Binding a Bacterial SRPBCC Family Protein

A phenylalanine sits among leucines and prolines on a helical stretch of the target, a bacterial SRPBCC family protein. Arginines border this oily patch, and an 81-residue minibinder is modelled against it through its second and third helices and the loop between them.

Target: MKLRHSVVIRRPIAEVFAFVTDLRNETRWQPEIRCVTLEGPIEEGAIFREERVTFGRRFAWRFRITRFDPPRAITIETISMSAGALPYRGSRRFVAVAGGTEVIEEGELALPWALRPFAPLLARLSQRPVRQAYARLKGMLEATPELPVRIAARRVAA

Starting binder: SREEYIAENKKLLEQAKALVKKQNAGVTSPEGKASIEFTLNILEALIDYLDNPDDYDNDEDLDDQLKAALVEYFAAAKEHQ

The two are predicted to dock like this:
């Protein structure tokens, strides 16, 4: 089952990349993520653990960072998971665009074969939680005050 | 009607859950148990969609996709008997 989402955040790419790839921040913008545990610096080959509560049930993953390419991309892949969880492999790409940074998430959840008929429906049902999480991320990062000094200086009157 | 659609498909989803449990009652391997648990979680999520459609980006093609998926699911389950 393939997942894709993108959002434009009106902040510089280095700032967006740094916030998003500090995976401890995941709990700040993804309400279903309960805990993220790192054992060292964020870099290619690093392992981290994520706990998530969905539909009242707790799931856990251990992920490896398989690509870390500042400020452009990070890729993760499941190396182990709790019973009932799905293996996930996904990437976040960061592209400088007019007015900010486009963050593009593309990923894949491995469904059991018997559930293939439900794949398009499940992808659709996941869109809203993902969109809401990225809207929260956008709001948090864009809440930083912009250069109000330029506007205030004009107000002082000549 | 929308109410009749919801009631019918919830009934089918509960039947699908019961069938999953029945067909896999003898499964003991960790991988098999994980697959069963995931399948039941997915069916429960679909019931949640029917109970809380405003929590999702719902439209009429989602309803058609659910109906088609249930038809395919039960057809595949019948072939394994």
């Amino acid at each position: 089952m393939k997942l894709r989402h993108s959002v434009v955040i009106r902040r510089p790419i280095a700032e967006v990349f740094a916030f998003v790839t500090d995976l401890r921040n995941e709990t700040r913008w993804q309400p279903e993520i309960r805990c993220v545990t790192l054992e060292g610096p964020i870099e290619e080959g690093a392992i981290f653990r994520e706990e998530r509560v969905t539909f009242g049930r707790r799931f856990a993953w251990r992920f490896r960072i398989t690509r870390f390419d500042p400020p452009r991309a990070i890729t993760i892949e499941t190396i182990s998971m709790s019973a009932g969880a799905l293996p996930y492999r996904g990437s976040r790409r960061f592209v400088a665009v007019a007015g900010g940074t486009e963050v593009i998430e593309e990923g894949e959840l491995a469904l059991p074969w018997a559930l293939r008929p439900f794949a398009p429906l499940l992808a659709r049902l996941s869109q809203r939680p993902v969109r809401q999480a990225y809207a929260r991320l956008k709001g948090m990062l864009e809440a930083t005050p912009e250069l109000p000094v330029r506007i205030a200086a004009r107000r002082v009157a000549a | 009607s929308r109410e009749e659609y919801i009631a019918e498909n919830k009934k089918l989803l509960e039947q699908a859950k019961a069938l999953v449990k029945k067909q896999n009652a003898g499964v003991t391997s960790p991988e098999g148990k994980a697959s069963i648990e995931f399948t039941l979680n997915i069916l429960e999520a679909l019931i949640d969609y029917l109970d809380n459609p405003d929590d999702y980006d719902n439209d009429e093609d989602l309803d058609d996709q659910l109906k088609a998926a249930l038809v395919e699911y039960f057809a595949a389950a019948k072939e394994h008997q």

Every structure and every effect on binding here comes from computation, not experiment. Each step alters the template, meaning the best binder so far, and its changes are dropped unless stated otherwise.

1. With Q65->L, would the binder hold the target more firmly? Yes, more firmly, by prediction. On helix 3, glutamine only grazes target L121 and R124, whereas leucine rests against target P120 and L121. Covering these nonpolar side chains probably outweighs losses elsewhere, including a hydrogen bond from binder D54 to target R128. This variant becomes the template.

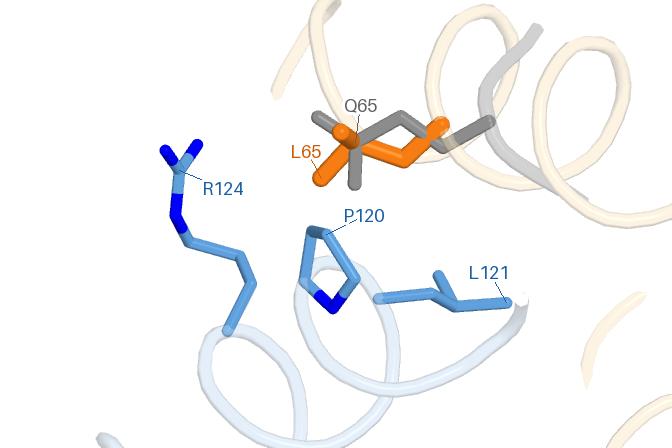
Q65->L beside target P120, L121 and R124, with the old side chain gray, the new one orange and target residues blue. Each close-up shows one of several predicted models, with close polar atoms joined by dashes; the text follows the consensus of the predictions, so the two can differ.

2. Would Y56->I hurt how the binder sticks? No, no real effect is predicted. The loop tyrosine lies against target L125, while isoleucine merely brushes target R128. Binder D57 also loses its salt bridge to target R131, but binder Y73 reaches target A114, perhaps compensating.

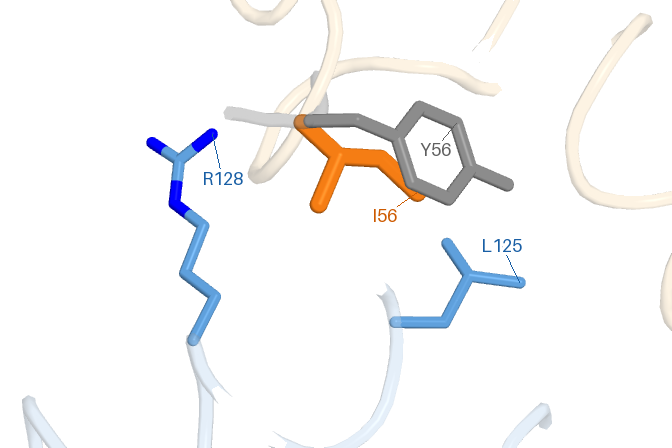
Y56->I with target L125 and R128.

3. If L62->M and L65->S were the only differences, would binding stay the same? No, it is expected to decrease. On helix 3, methionine retains leucine's contacts with target L121, R124 and L125. Serine trades packing against target P120 and L121 for a hydrogen bond to R124. That lost packing is a plausible cause, though the changes are not separated.

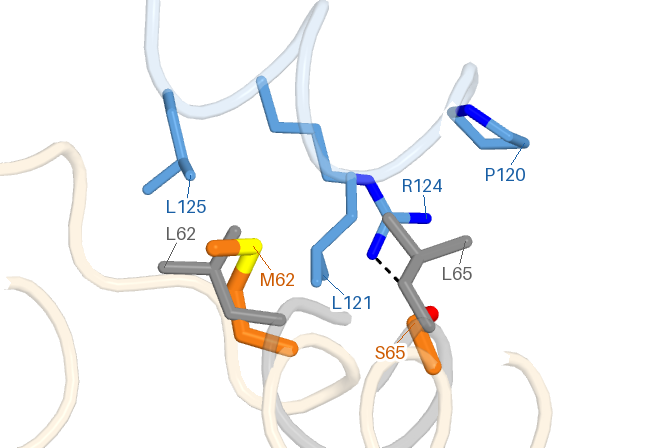
L62->M and L65->S with target P120, L121, R124 and L125.

4. Would L70->G give a firmer hold? No, the predicted hold is far weaker. This helix 3 leucine meets target F118, and the glycine variant cannot be placed reliably. Glycine probably both removes that packing and loosens the helix.

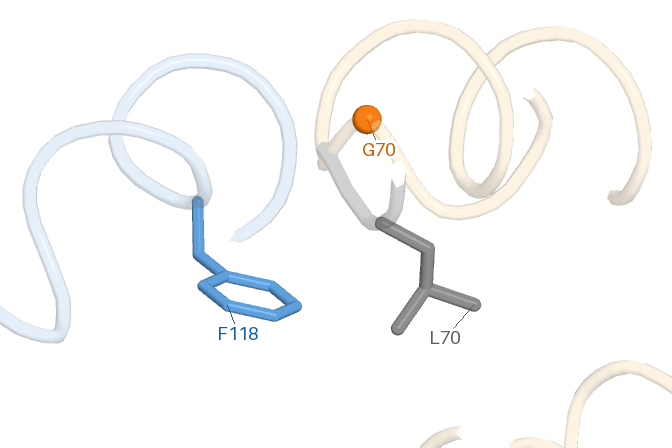
L70->G laid onto the earlier pose, with target F118.

5. Would D61->W with L65->F hurt binding? Yes, the pair is predicted to hurt badly. On helix 3, aspartate forms a salt bridge with target R124, and leucine covers target P120 and L121. The variant's placement is uncertain, so lost charge and aromatic crowding are only possibilities, and neither change can be singled out.

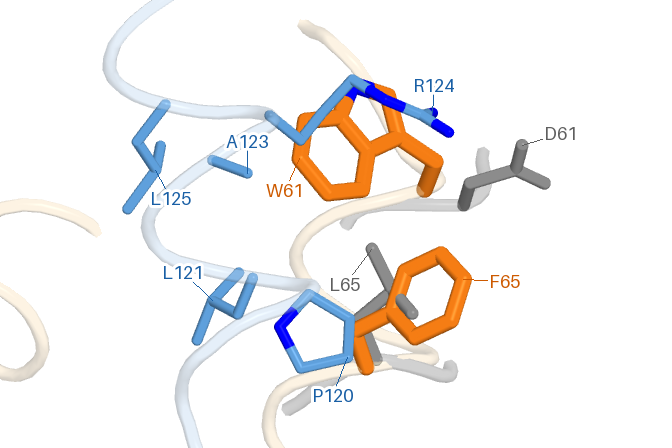
D61->W and L65->F laid onto the earlier pose, near target P120, L121 and R124.

6. If E72->R were the only difference, would binding stay the same? Yes, roughly, in the model. Both side chains lean from helix 3 onto target P117, so the sign of the charge seems unimportant. Arginine adds a hydrogen bond to that proline's backbone, while binder L62 loses touch with target L121.

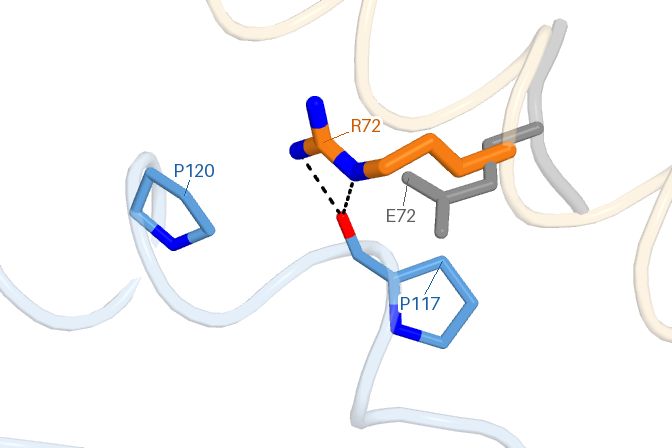
E72->R with target P117 and P120.

7. Would the binder grip more firmly with Y73->Q? No, less firmly, by prediction. Both residues touch target F118 from helix 3, so the contacts alone do not explain this. An aromatic ring may simply cover phenylalanine better than a polar amide does.

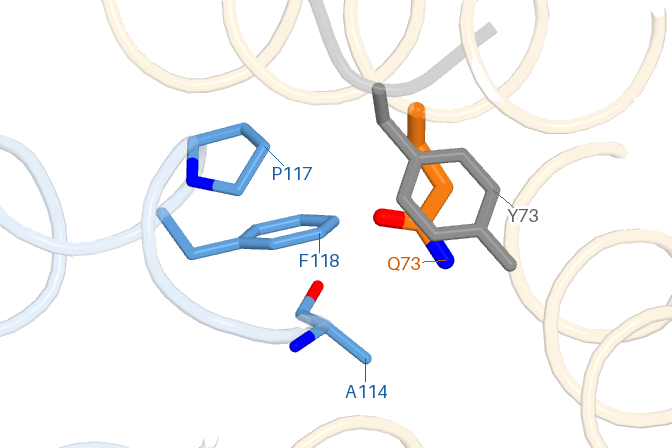
Y73->Q with target A114, P117 and F118.

8. Would D54->E weaken the attachment? No, little effect is expected. The loop aspartate only skims target R128, and glutamate finds no lasting partner. With the charge preserved, there is apparently little to lose.

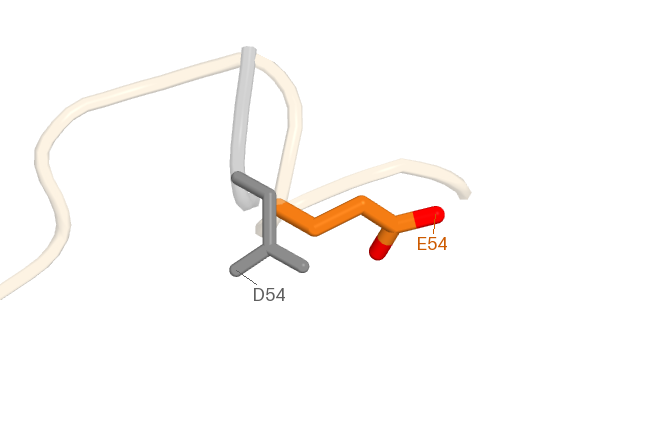
D54->E, with the old binder laid onto the new pose.

9. With L65->D alone, would binding stay level? No, it is predicted to fall. Leucine covers target P120 and L121, and the aspartate variant has no dependable placement. A charged group probably suits this nonpolar spot poorly, even with target R124 nearby.

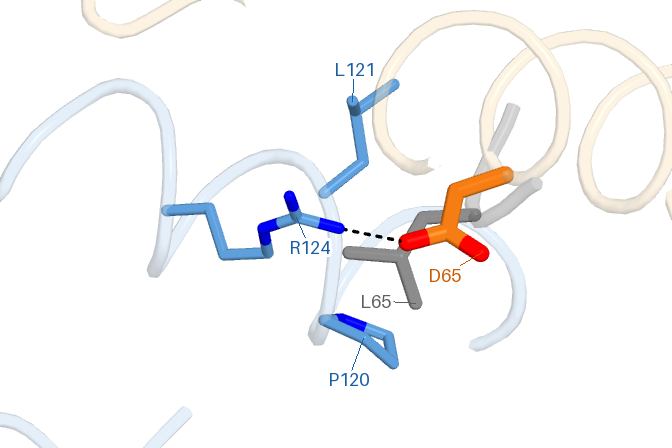
L65->D with target P120, L121 and R124.

10. Would L46->Y tighten the hold? No, the modelled hold loosens. From helix 2, leucine touches target F118 and L121, but tyrosine keeps only L121. Neighboring contacts shift too, with binder L43 leaving target F118, which suggests that the larger ring fits awkwardly.

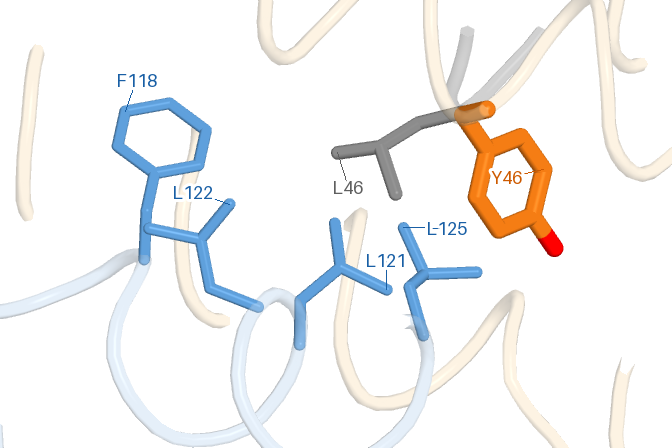
L46->Y with target F118, L121, L122 and L125.

11. Would E72->V hurt binding? Yes, severely, by prediction. Glutamate lies against target P117, while the valine variant yields no trustworthy arrangement. Since arginine is tolerated, lost negative charge is an unlikely cause. Valine, short and branched near the backbone, may suit this helical position less than either long side chain.

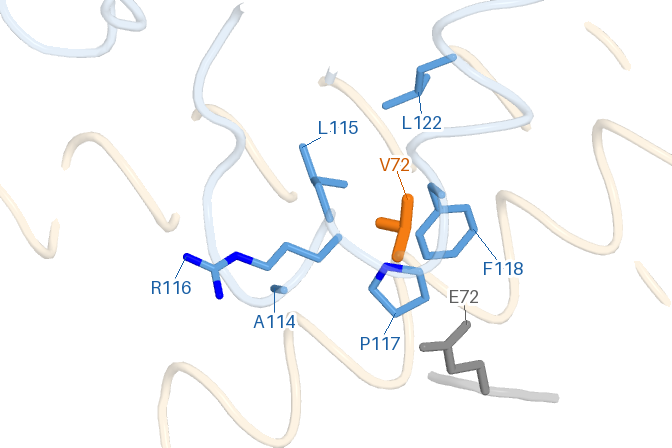
E72->V laid onto the earlier pose, near target R116, P117 and F118.

12. If T39->I and Y56->I came together, would binding stay the same? No, a steep drop is predicted. Threonine on helix 2 meets target L115 and the loop tyrosine meets target L125, but the new contacts are uncertain. Y56->I alone is neutral in step 2, which points to T39->I or the combination.

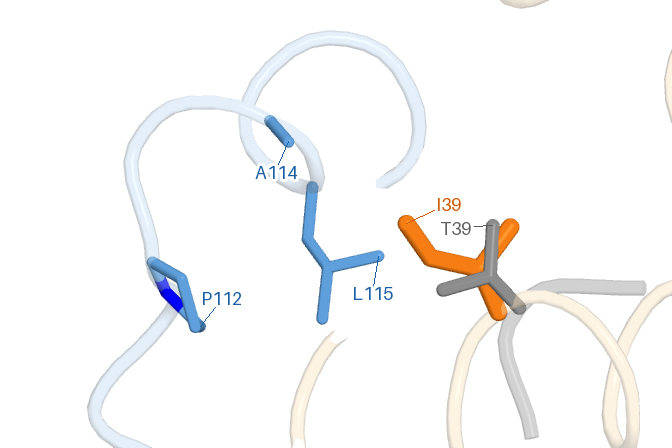
T39->I with target P112, A114 and L115.

13. With F38->A, would the binder hold on more firmly? Yes, far more firmly, in the model. On helix 2, phenylalanine contacts target L86, P112 and L115. Alanine instead sits against target G84, while binder E37 gains target A83 and G84, and binder I42 gains target L86. Removing the ring seemingly lets the helix settle against this target loop. This variant becomes the template.

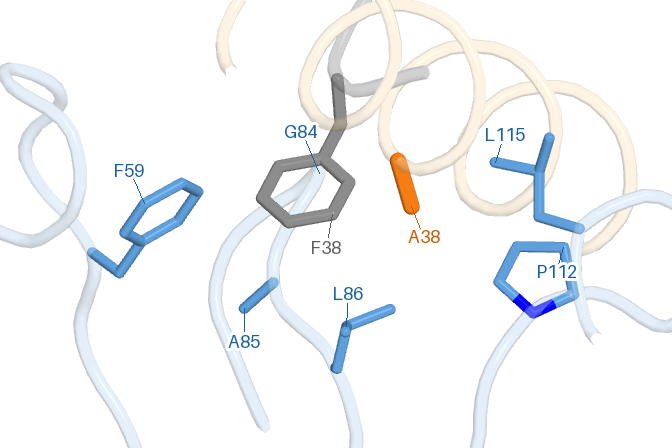
F38->A with target G84, L86, P112 and L115.

14. Would Y5->K with Y56->P hurt how the binder sticks? No, the pair is actually predicted to help. Position 5, on helix 1, has no stable target contact either way. At 56, tyrosine's packing against target F55 and L125 gives way to proline's against R128. Binder D57 gains a backbone hydrogen bond with target R124, binder D48 a salt bridge with target R57, and binder Y49 contact with target F55. Proline may shape the loop favorably, though neither change is tested alone. Both enter the template.

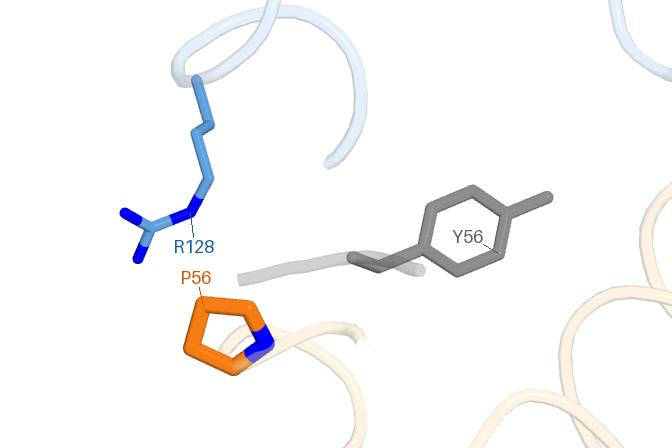
Y56->P with target R128, the old binder laid onto the new pose.

15. If P56->F were the only difference, would binding stay the same? No, it is expected to decrease. Phenylalanine meets target F55 instead of R128. Binder Y49 loses target F55, and the backbone hydrogen bond with target R124 disappears, consistent with proline organizing the loop.

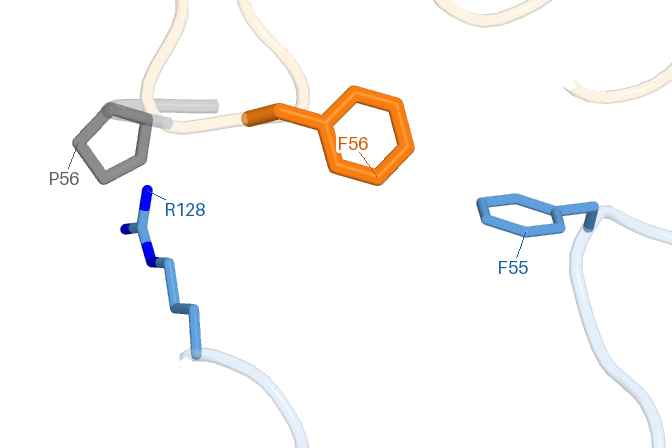
P56->F with target F55 and R128, the old binder laid onto the new pose.

16. Would A45->K give a firmer grip? No, the computed grip is far weaker. Alanine on helix 2 sits against target F55, and lysine touches both F55 and F59. However, binder D48 loses target R57, and binder Y49 loses target F55. A long, positive side chain probably crowds this spot and may repel the arginine.

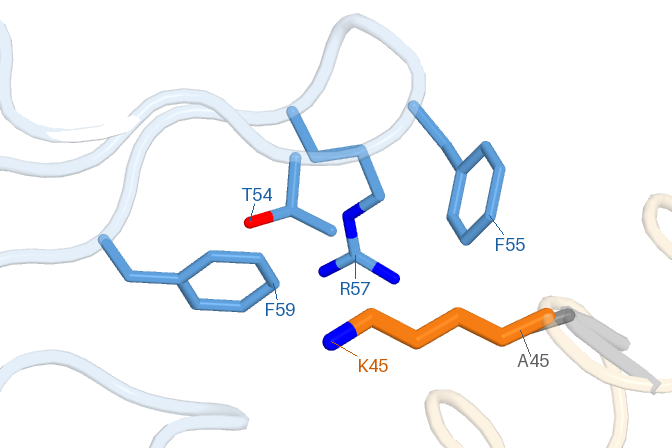
A45->K with target F55, R57 and F59.

17. Would L46->E hurt binding? Yes, a large loss is predicted. Glutamate abandons leucine's partners, target F118 and L121, for L125 and a salt bridge with R128. Binder E44 and D48 both lose their bridges to target R57. As with tyrosine, a more polar residue seems unable to replace leucine's fit.

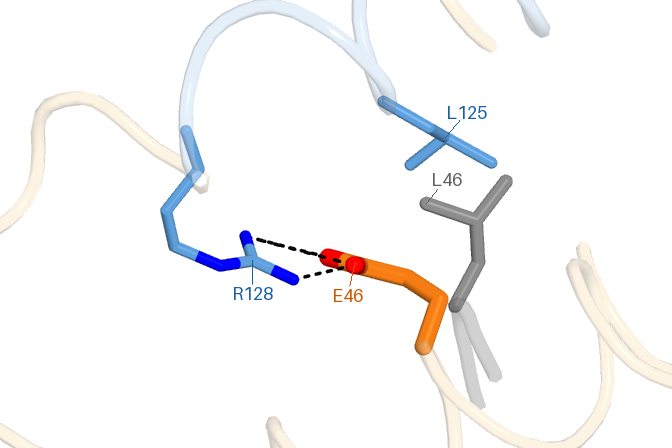
L46->E with target L125 and R128, the old binder laid onto the new pose.

18. With only P56->L, would binding stay level? No, predicted binding declines. Proline rests on target R128, whereas leucine has no steady partner. The backbone hydrogen bond between binder D57 and target R124 vanishes again, suggesting that loop shape matters more here than oiliness.

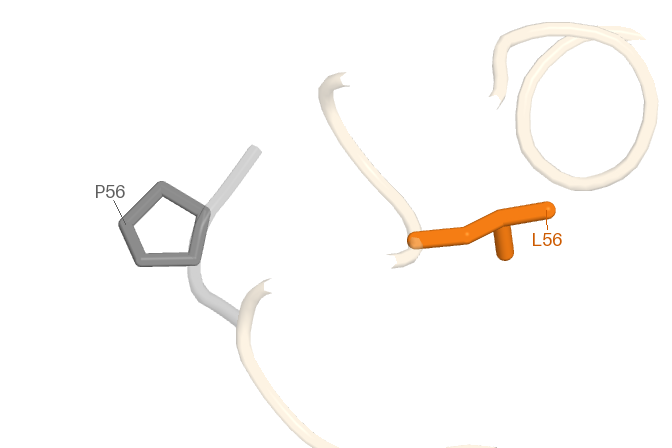
P56->L, with the old binder laid onto the new pose.

19. Would A38->I make the binder hold more firmly? No, far less firmly, by prediction. Isoleucine keeps alanine's contact with target G84 and adds P112, yet the backbone hydrogen bond with target R124 is lost. Like phenylalanine, it may prop the helix away from its best position.

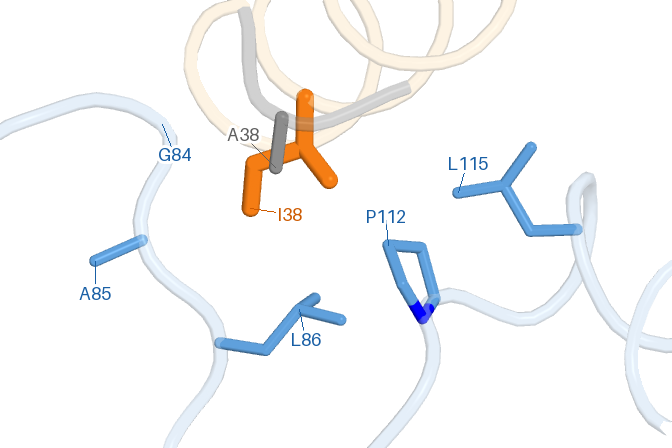
A38->I with target G84, L86, P112 and L115.

The best design comes from step 14, carries Y5->K, F38->A, Y56->P and Q65->L, and is predicted to bind far better than the start.

Final binder: SREEKIAENKKLLEQAKALVKKQNAGVTSPEGKASIEATLNILEALIDYLDNPDDPDNDEDLDDLLKAALVEYFAAAKEHQ

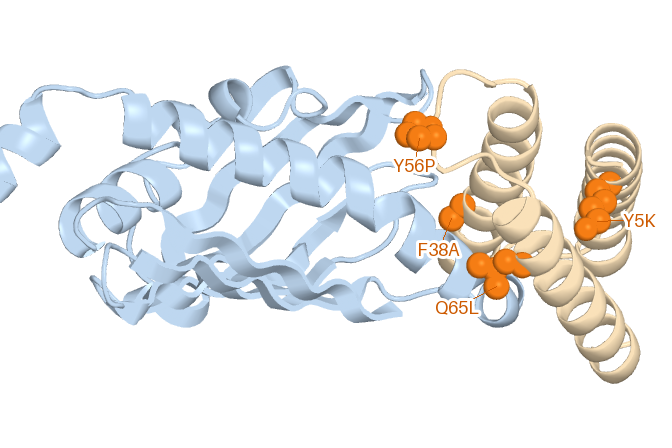
The final complex, with the target pale blue, the binder pale orange and side chains differing from the start as orange spheres.

The predictions favor a nonpolar binder face over target F118, P120 and L121, with leucines at 46, 65 and 70 and tyrosine at 73. They favor small side chains, here alanine, at 38 against target G84 and at 45 against target F55. Binder position 72 accepts a long side chain of either charge, and proline does best at 56. Around the edge, binder E44, D48, D57 and D59 pair with target R57, R124 and R128, although no step changes those acids.

What the predictions disfavor is bulk at binder position 38, lysine at 45, polar replacements at 46, 65 or 73, glycine at 70, valine at 72, phenylalanine or leucine in place of the loop proline, and probably isoleucine at 39.